# Comparing antibody Fv mutants against OhrB

The target was organic hydroperoxide resistance protein OhrB.

Target sequence: MTEKLLFTGKTHNTGGRNGGTKSSDGMLELKLAQPHPAAENLFGAAWSACYIGAIEVAAAQRKIKLPAGLAVDTEIDLNVNDGSYFLRARLNVSLPELDRDVAHELIHAAHAICPYSKATHGNIDVETNLV

Starting Fv, numbered sequentially along each chain: VH: QVQLVQSGAEVKKPGSSVKVSCKASGGTFSLHIISWVRQAPGQGLEYLGEVLAVWNILNYNKKFKGRVTITADKSTSTAYMELSSLRSEDTAVYYCARDDNLFSDDGGSFAYWGQGTMVTVSS VL: DVVMTQSPLSLPVTLGQPASISCRSSQSLVNQKGNNRLNWFQQRPGQSPRRLIYKASTRDSGVPDRFSGSGSGTDFTLKISRVEAEDVGVYYCMQEYGLQLTFGQGTKLEIK

Predicted complex (target, then binder):
């Protein structure tokens, strides 16, 4: 079993009133200006993109055709308790017209595939809602 | 042997909340769906929602949007259903049920049932 | 939501005679794997429901072979070949195709 590095994402990030992020490959450029940071939005977007891909992988492995309208609407909460900041998350997954058991199978498998799901597991409270 | 044991009967006033527990034994709790169903006196069965604990995957009956909260505690193998803003029409027996082998061709939903919890809502 | 319609709602039967309960769904219950997502439950007086049949026709372990399920798509039938006294109770069909699981109204089986 040999570990393989597939990709390294590199970003240059600046803060303040004109803060933002730029990836070294030029594919990502966003404003992330204070006092309205978009960090929660970026975390949610990255996780959702990964998770949708994981659903597609899980469905392909099972030869299941995914419905039109597959979507993930992510909510990332920034919380504080006694000076300590932490996140909570809700992933609201639309799988129109899929059977209940097929939906559970795909959603469960997708969490096992998605690196972002695995990275957060056991560290923050996450709800995954089938909608 | 799979066994689901629910908390005892409750009498509640309108506007309050009730939280019913369902302790599961005889299997791997986090890998099976625990579902909640209710039955008003003399009436049929009504689905409320469900949880799959391993990834906290939730589904709710849209009729109860915002009033039903389902949770699971893996450390105690216990699922909970909380119903808020109680009304007299919420008087019912509340059941939990568990799927057998969720991802197997050999089973399906609602294979094992708890004993039921009577919730009475009266002024 | 998928509407489940049972008939009859009341079913008096003579001991030893066959009984038949119909369940119809407002849409097909055949899933992406070709399985019919229809279950049958029995609820004896004062007891929790008990699953009898899943996937429309697969008898649960410990359920007597006088119970059988049939049908596909939108029309399903539960049959009891010879009704016994312990069969008294209410029978429900339930669909689990979509995420909004729904039960039929129930059929009360009585011995006349």
């Amino acid at each position: 079993m040999t570990e393989k590095l597939l990709f390294t994402g590199k970003t240059h990030n600046t803060g303040g009133r004109n803060g933002g992020t730029k990836s070294s490959d030029g594919m990502l450029e966003l404003k992330l200006a204070q006092p309205h940071p978009a960090a929660e939005n970026l975390f949610g977007a990255a996780w959702s993109a990964c998770y949708i891909g994981a659903i597609e992988v899980a469905a392909a492995q099972r030869k299941i055709k995914l419905p039109a309208g597959l979507a993930v609407d992510t909510e990332i909460d920034l919380n504080v308790n006694d000076g300590s900041y932490f996140l909570r998350a809700r992933l609201n997954v639309s799988l129109p017209e899929l059977d209940r058991d097929v939906a559970h199978e795909l959603i469960h498998a997708a969490h096992a595939i998605c690196p972002y799901s695995k990275a957060t597991h056991g560290n923050i409270d996450v709800e995954t809602n089938l909608v | 042997q799979v066994q689901l044991v629910q908390s005892g009967a409750e009498v509640k006033k309108p506007g309050s909340s009730v939280k019913v527990s369902c302790k599961a034994s005889g299997g791997t709790f986090s890998l099976h769906i625990i579902s909640w169903v209710r039955q008003a006196p003399g009436q049929g069965l009504e689905y409320l929602g469900e949880v799959l604990a391993v990834w906290n995957i939730l589904n709710y009956n849209k009729k109860f949007k915002g009033r039903v909260t389902i949770t699971a505690d893996k450390s105690t193998s216990t699922a909970y259903m909380e119903l808020s803003s109680l009304r007299s029409e919420d008087t019912a027996v509340y059941y939990c049920a568990r799927d057998d082998n969720l991802f197997s061709d050999d089973g399906g939903s609602f294979a094992y049932w708890g004993q039921g919890t009577m919730v009475t809502v009266s002024s | 939501d998928v509407v489940m319609t049972q008939s009859p709602l009341s079913l008096p039967v003579t001991l030893g005679q066959p009984a038949s309960i119909s369940c119809r769904s407002s849409q097909s219950l055949v899933n992406q794997k070709g399985n019919n997502r229809l279950n049958w439950f029995q609820q004896r007086p004062g007891q929790s429901p008990r699953r009898l049949i899943y996937k429309a026709s697969t008898r649960d372990s410990g359920v007597p072979d006088r119970f059988s399920g049939s049908g596909s798509g939108t029309d399903f039938t539960l049959k009891i070949s010879r009704v016994e006294a312990e069969d008294v109770g209410v029978y429900y069909c339930m669909q689990e195709y979509g995420l909004q699981l729904t039960f039929g109204q129930g059929t009360k089986l009585e011995i006349k």

All structures and binding outcomes here were computed, with no affinity measurements behind them.

## VH Leu58 to Ser

VH Leu58, in CDR-H2, rested against target Glu127 and formed backbone hydrogen bonds with Thr128 and Leu130. In the Ser variant, the predicted interaction was greatly weakened, and the start remained the parent sequence. The mutant could not be placed reliably on the target, so no contacts explained the loss.

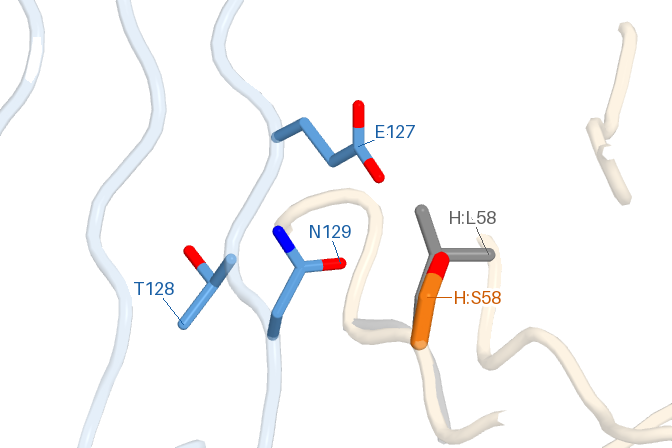
VH Leu58 to Ser, with the old side chain gray, the new one orange, and target Glu127, Thr128 and Asn129 blue. Each close-up shows one of several predicted models, with close polar atoms joined by dashes; some don't hold up in repeat predictions, and the text doesn't count them.

## VL Glu96 to Asp and Gly98 to Lys

In CDR-L3, VL Glu96 formed a salt bridge with target Arg100 but lay near the like-charged Asp101. VL Gly98 grazed target Leu98 and Arg100. The mutant's modelled interface was better than that of the parent sequence, and both edits were kept.

VL Asp96 only brushed target Arg100, while VL Lys98 formed a salt bridge with target Glu97. Elsewhere, VH Ser109 gained a hydrogen bond to target Arg100. The new charge pair, reduced repulsion or both may have helped.

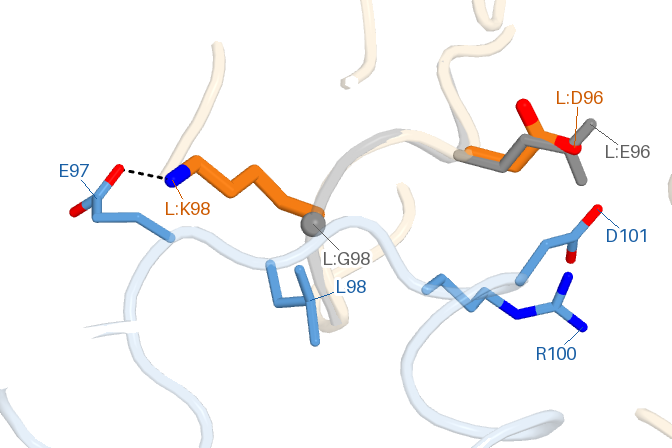
VL Glu96 to Asp and Gly98 to Lys, with target Glu97, Leu98, Arg100 and Asp101.

## VL Tyr97 to His

VL Tyr97 lay against target Asp99 and shared a backbone hydrogen bond with Arg100. Predicted affinity improved with His, which was carried forward. Both contacts persisted, so the benefit may have come from neighbours: VL Asn31 switched its hydrogen bond from target Asp99 to Asp101, and VL Gln32 and Lys98 gained hydrogen bonds to target Asp99 and Glu97, respectively.

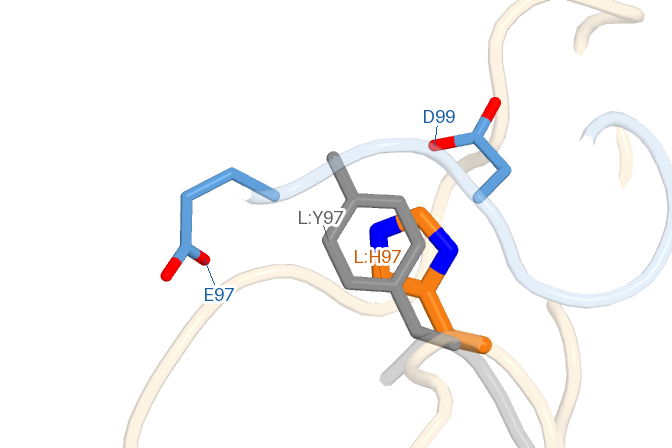
VL Tyr97 to His, with target Glu97 and Asp99.

## VL Lys98 to Trp

VL Lys98 hydrogen-bonded to the backbone of target Glu97. In the Trp variant, the computed interaction was much weaker, so Lys stayed. Trp leaned on target Glu97 without that bond, and VL Gln32 also lost contacts. This acidic loop probably suited a flexible, positive side chain better than a bulky ring.

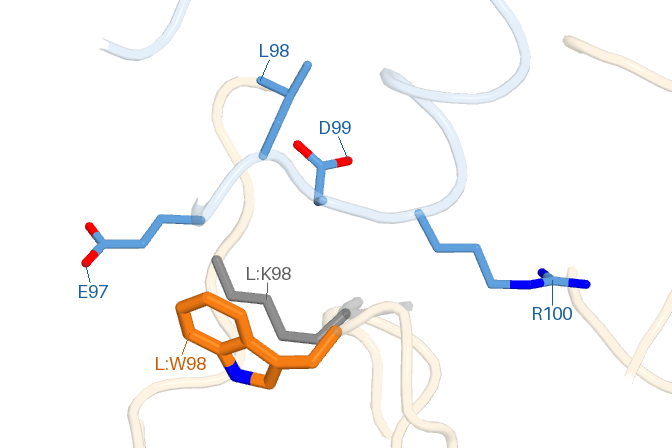
VL Lys98 to Trp, with target Glu97 through Arg100.

## VH Leu102 to His

VH Leu102, in CDR-H3, touched target Asp101 and His104. The modelled interface with His was about equal to that of the parent sequence, and Leu was retained. His touched only target His104, and VH Phe103 lost contact with target Glu105, suggesting some tolerance here.

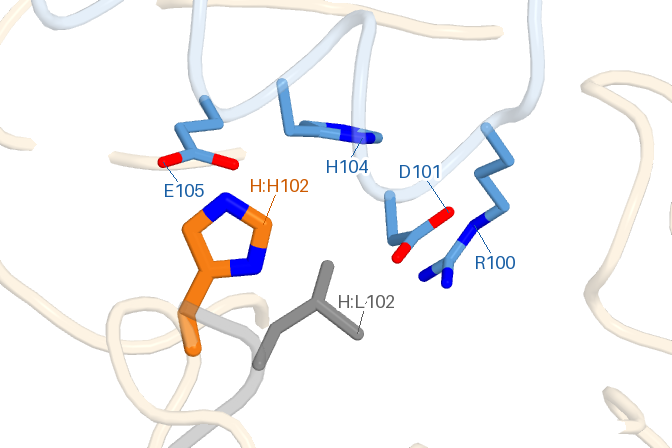
VH Leu102 to His, with target Asp101, His104 and Glu105.

## VH Ser109 to Ile, VL Leu99 to Gly and VL Leu101 to Val

VH Ser109 hydrogen-bonded to target Arg100, and both VL leucines packed against that arginine, with VL Leu99 also reaching target Leu130. Predicted affinity was severely compromised, and the edits were dropped. No dependable binding geometry emerged. Stripping the support around Arg100 was a plausible cause, though no single edit could be blamed.

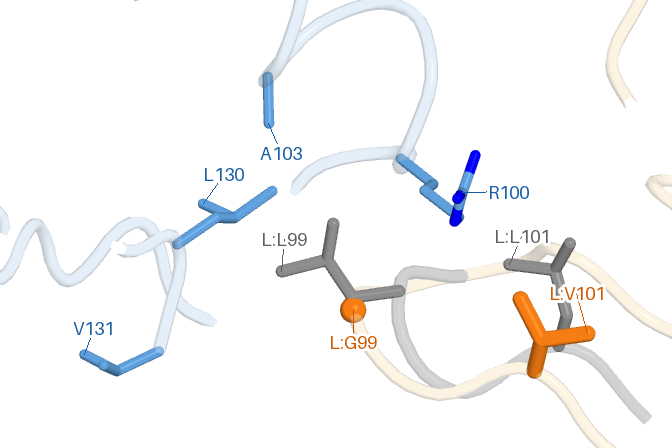
VL Leu99 to Gly and Leu101 to Val, with target Arg100 and Leu130.

## VH Leu58 to His

VH Leu58 still lay against target Glu127, its backbone paired with Thr128 and Leu130. In the His variant, the predicted interaction was weakened, so Leu stayed. His made the same contacts, which left the decline unexplained.

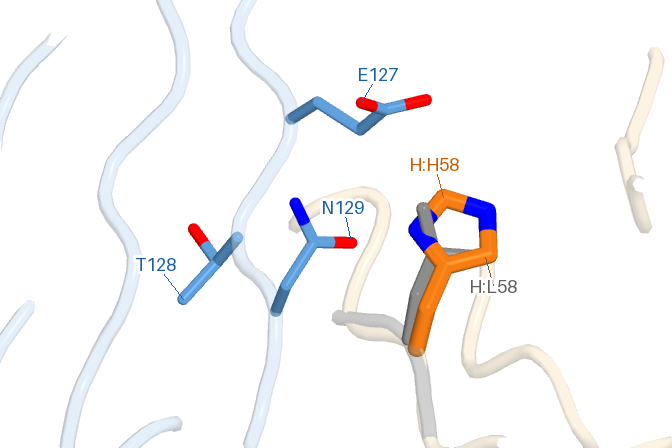
VH Leu58 to His, with target Glu127, Thr128 and Asn129.

## VH Leu31 to Gln and Asn59 to Tyr

VH Leu31, in CDR-H1, skimmed target His108, while VH Asn59 touched target Leu130. The computed interface was better than that of the parent sequence, and both edits were adopted. Each new residue kept its predecessor's contact. The Tyr ring may have covered the hydrophobic Leu130 better, but neither edit was tested alone.

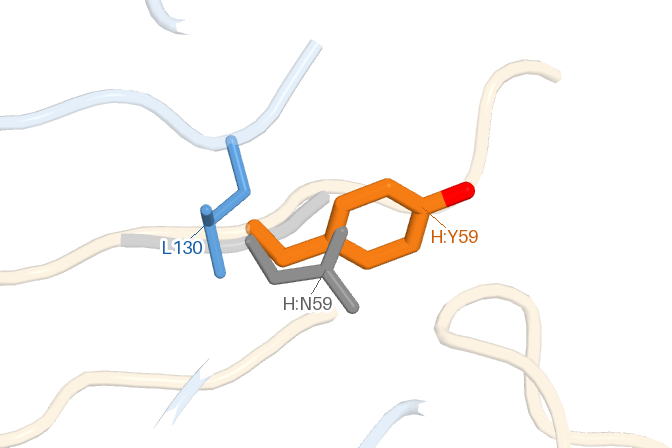
VH Asn59 to Tyr, with target Leu130.

## VH Ile57 to Ala

VH Ile57 nestled between target Ile107 and His108 on a helix and Thr128 and Leu130 on a strand. Predicted affinity was compromised with Ala, which was discarded. Ala scarcely reached target Ile107 and Thr128, and its methyl group was probably too small to fill the space.

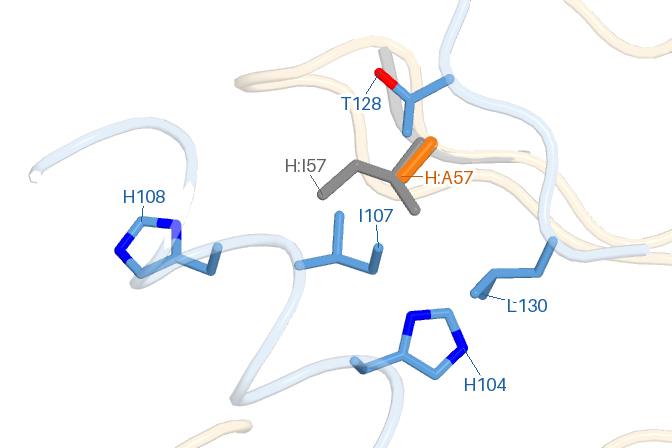
VH Ile57 to Ala, with target Ile107, His108, Thr128 and Leu130.

## VH Gln31 to Leu, Val54 to Ser and Gly107 to Tyr

VH Gln31 and Val54 grazed target His108, the valine also brushing target His121, while VH Gly107 had no lasting contact. In this variant, the predicted interaction was strengthened, and all three edits entered the parent sequence.

The restored VH Leu31 packed against target His108, and VH Ser54 hydrogen-bonded to it. VH Tyr107 lay against target Asp101 and hydrogen-bonded to Arg100, while VH Ser109 lost its own bond to that arginine. Closer engagement of this helix likely helped, though the credit could not be divided.

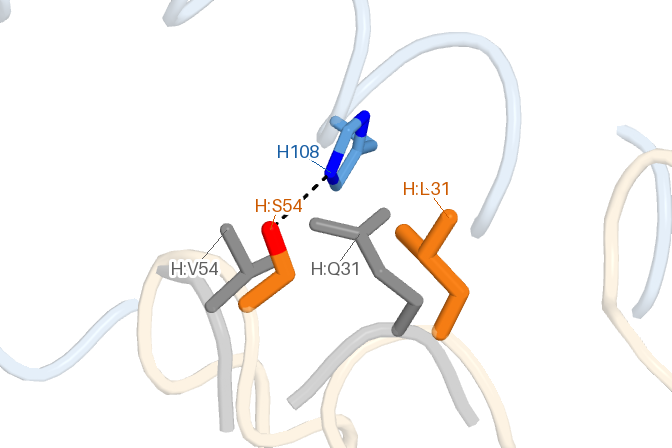
VH Val54 to Ser and Gln31 to Leu, with target His108.

## VL Leu101 to Asp

VL Leu101 rested against target Arg100. The modelled interface with Asp was worse than that of the parent sequence, so Leu remained. The new Asp formed a salt bridge with target Arg100, but VH Asp99 lost its own, and VH Leu31 and Leu102 lost packing. The added acid may have competed for an arginine that already had partners.

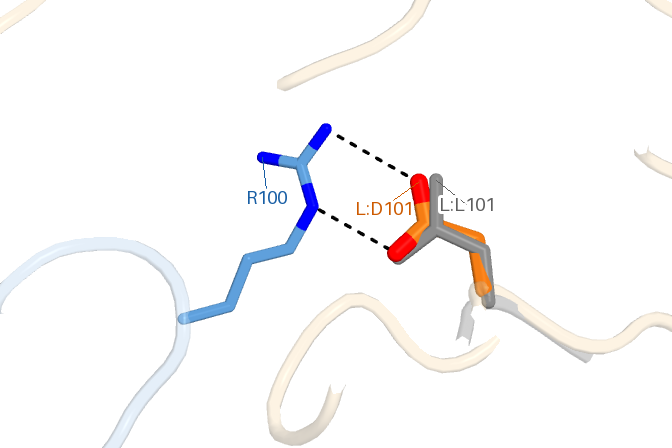
VL Leu101 to Asp, with target Arg100.

## VH Asp99 to Trp and VL Arg37 to Lys

VH Asp99 formed a salt bridge with target Arg100, and VL Arg37 lightly touched target Asp101. Predicted affinity fell, and neither edit was kept. Trp packed against target Arg100 and His104, and Lys paired with target Asp101, but VH Tyr107 lost its hydrogen bond. Removing polar partners from target Arg100 probably outweighed the gains.

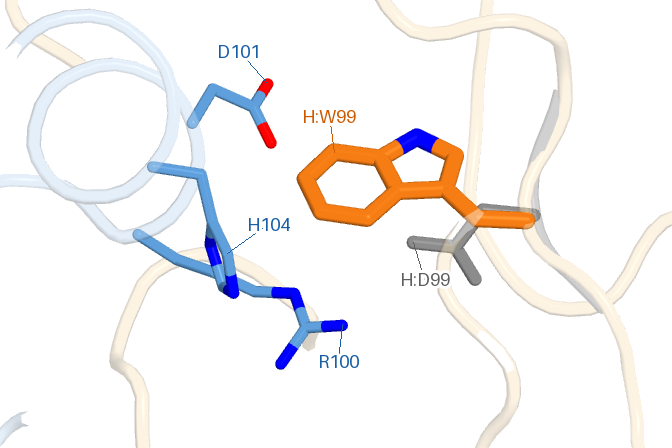
VH Asp99 to Trp, with target Arg100, Asp101 and His104.

## VH Leu58 to Trp

VH Leu58 ran alongside target Glu127, Thr128 and Leu130. In the Trp variant, the computed interaction was greatly weakened, and the edit was rejected. Trp kept those contacts and added target Asn129, but VH Asn56 lost its hydrogen bond to the backbone of target Val126. Together with Ser and His, this suggested that the strand pairing worked best with a medium-sized aliphatic side chain.

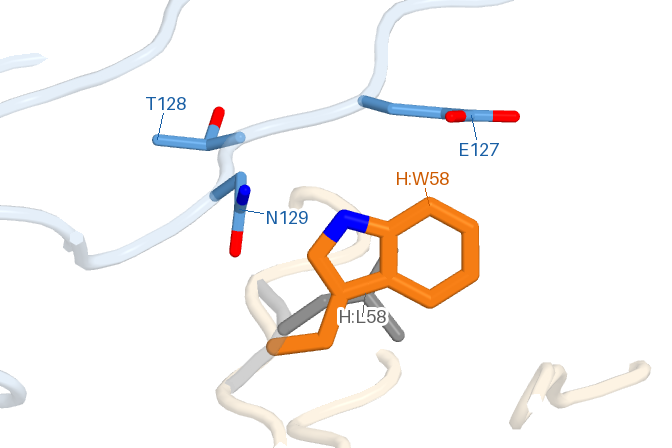
VH Leu58 to Trp, with target Glu127, Thr128 and Asn129.

## VH Leu58 to Trp and Phe103 to Leu

VH Leu58 held the same target strand, while VH Phe103 lay across target Glu105 and His108. The predicted interface was far worse than that of the parent sequence, which stayed unchanged.

Trp hydrogen-bonded to target Glu127, but VH Asn56 again lost its bond to target Val126. VH Leu103 only skimmed target His108, against which VH Leu31 and Trp55 no longer packed. Trp alone had already caused a large decline, so the effect of VH Leu103 remained uncertain.

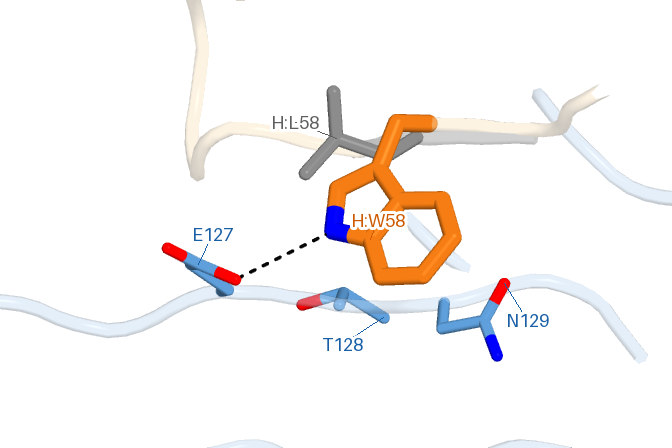
VH Leu58 to Trp in the double mutant, with target Glu127, Thr128 and Asn129.

## VH Tyr107 to Arg, VL Gln32 to Ser and VL Leu101 to Arg

VH Tyr107 engaged target Arg100 and Asp101, VL Gln32 contacted target Ile64, Lys65 and Asp99, and VL Leu101 flanked target Arg100. Predicted affinity was compromised, and the edits were set aside.

VH Arg107 formed a salt bridge with target Asp101, and VL Ser32 bonded only to target Asp99. VL Arg101 put a positive charge beside target Arg100, whose salt bridge with VH Asp99 disappeared. Repulsion may have contributed, though no mutant isolated it.

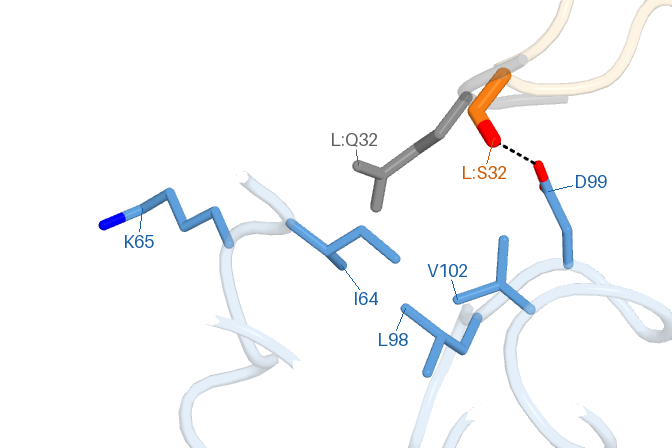
VL Gln32 to Ser, with target Ile64, Lys65 and Asp99.

## The best design and what the predictions favored

The best design was predicted to bind far better than the start, with a confidently modelled interface. It carried VH Val54 to Ser, Asn59 to Tyr and Gly107 to Tyr, plus VL Glu96 to Asp, Tyr97 to His and Gly98 to Lys.

Final Fv: VH: QVQLVQSGAEVKKPGSSVKVSCKASGGTFSLHIISWVRQAPGQGLEYLGEVLASWNILYYNKKFKGRVTITADKSTSTAYMELSSLRSEDTAVYYCARDDNLFSDDYGSFAYWGQGTMVTVSS VL: DVVMTQSPLSLPVTLGQPASISCRSSQSLVNQKGNNRLNWFQQRPGQSPRRLIYKASTRDSGVPDRFSGSGSGTDFTLKISRVEAEDVGVYYCMQDHKLQLTFGQGTKLEIK

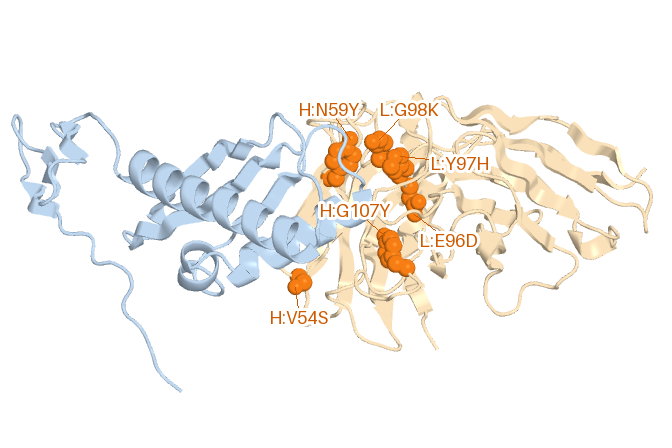
The final complex, with the target pale blue, the binder pale orange and side chains that differ from the start as orange spheres.

The predictions favored surrounding target Arg100 with mixed chemistry: acids at VH 50 and 99, a hydrogen-bonding Tyr at VH 107, and leucines at VL 99 and 101. Beside it, the target's acidic loop suited His at VL 97 and Lys at VL 98.

Along the target strand from Val126 to Leu130, they favored backbone pairing through VH Asn56 and Leu58, with a space-filling Ile at VH 57. Target His108 sat among hydrophobic residues, including VH Leu31, Trp55 and Phe103, with VH Ser54 as a polar partner.

The changes to avoid, by these predictions, were shrinking VH Ile57, placing Ser, His or Trp at VH 58, putting Trp at VL 98, and introducing charge at VL 101. New salt bridges did not pay off in any mutant that lost the one between VH Asp99 and target Arg100.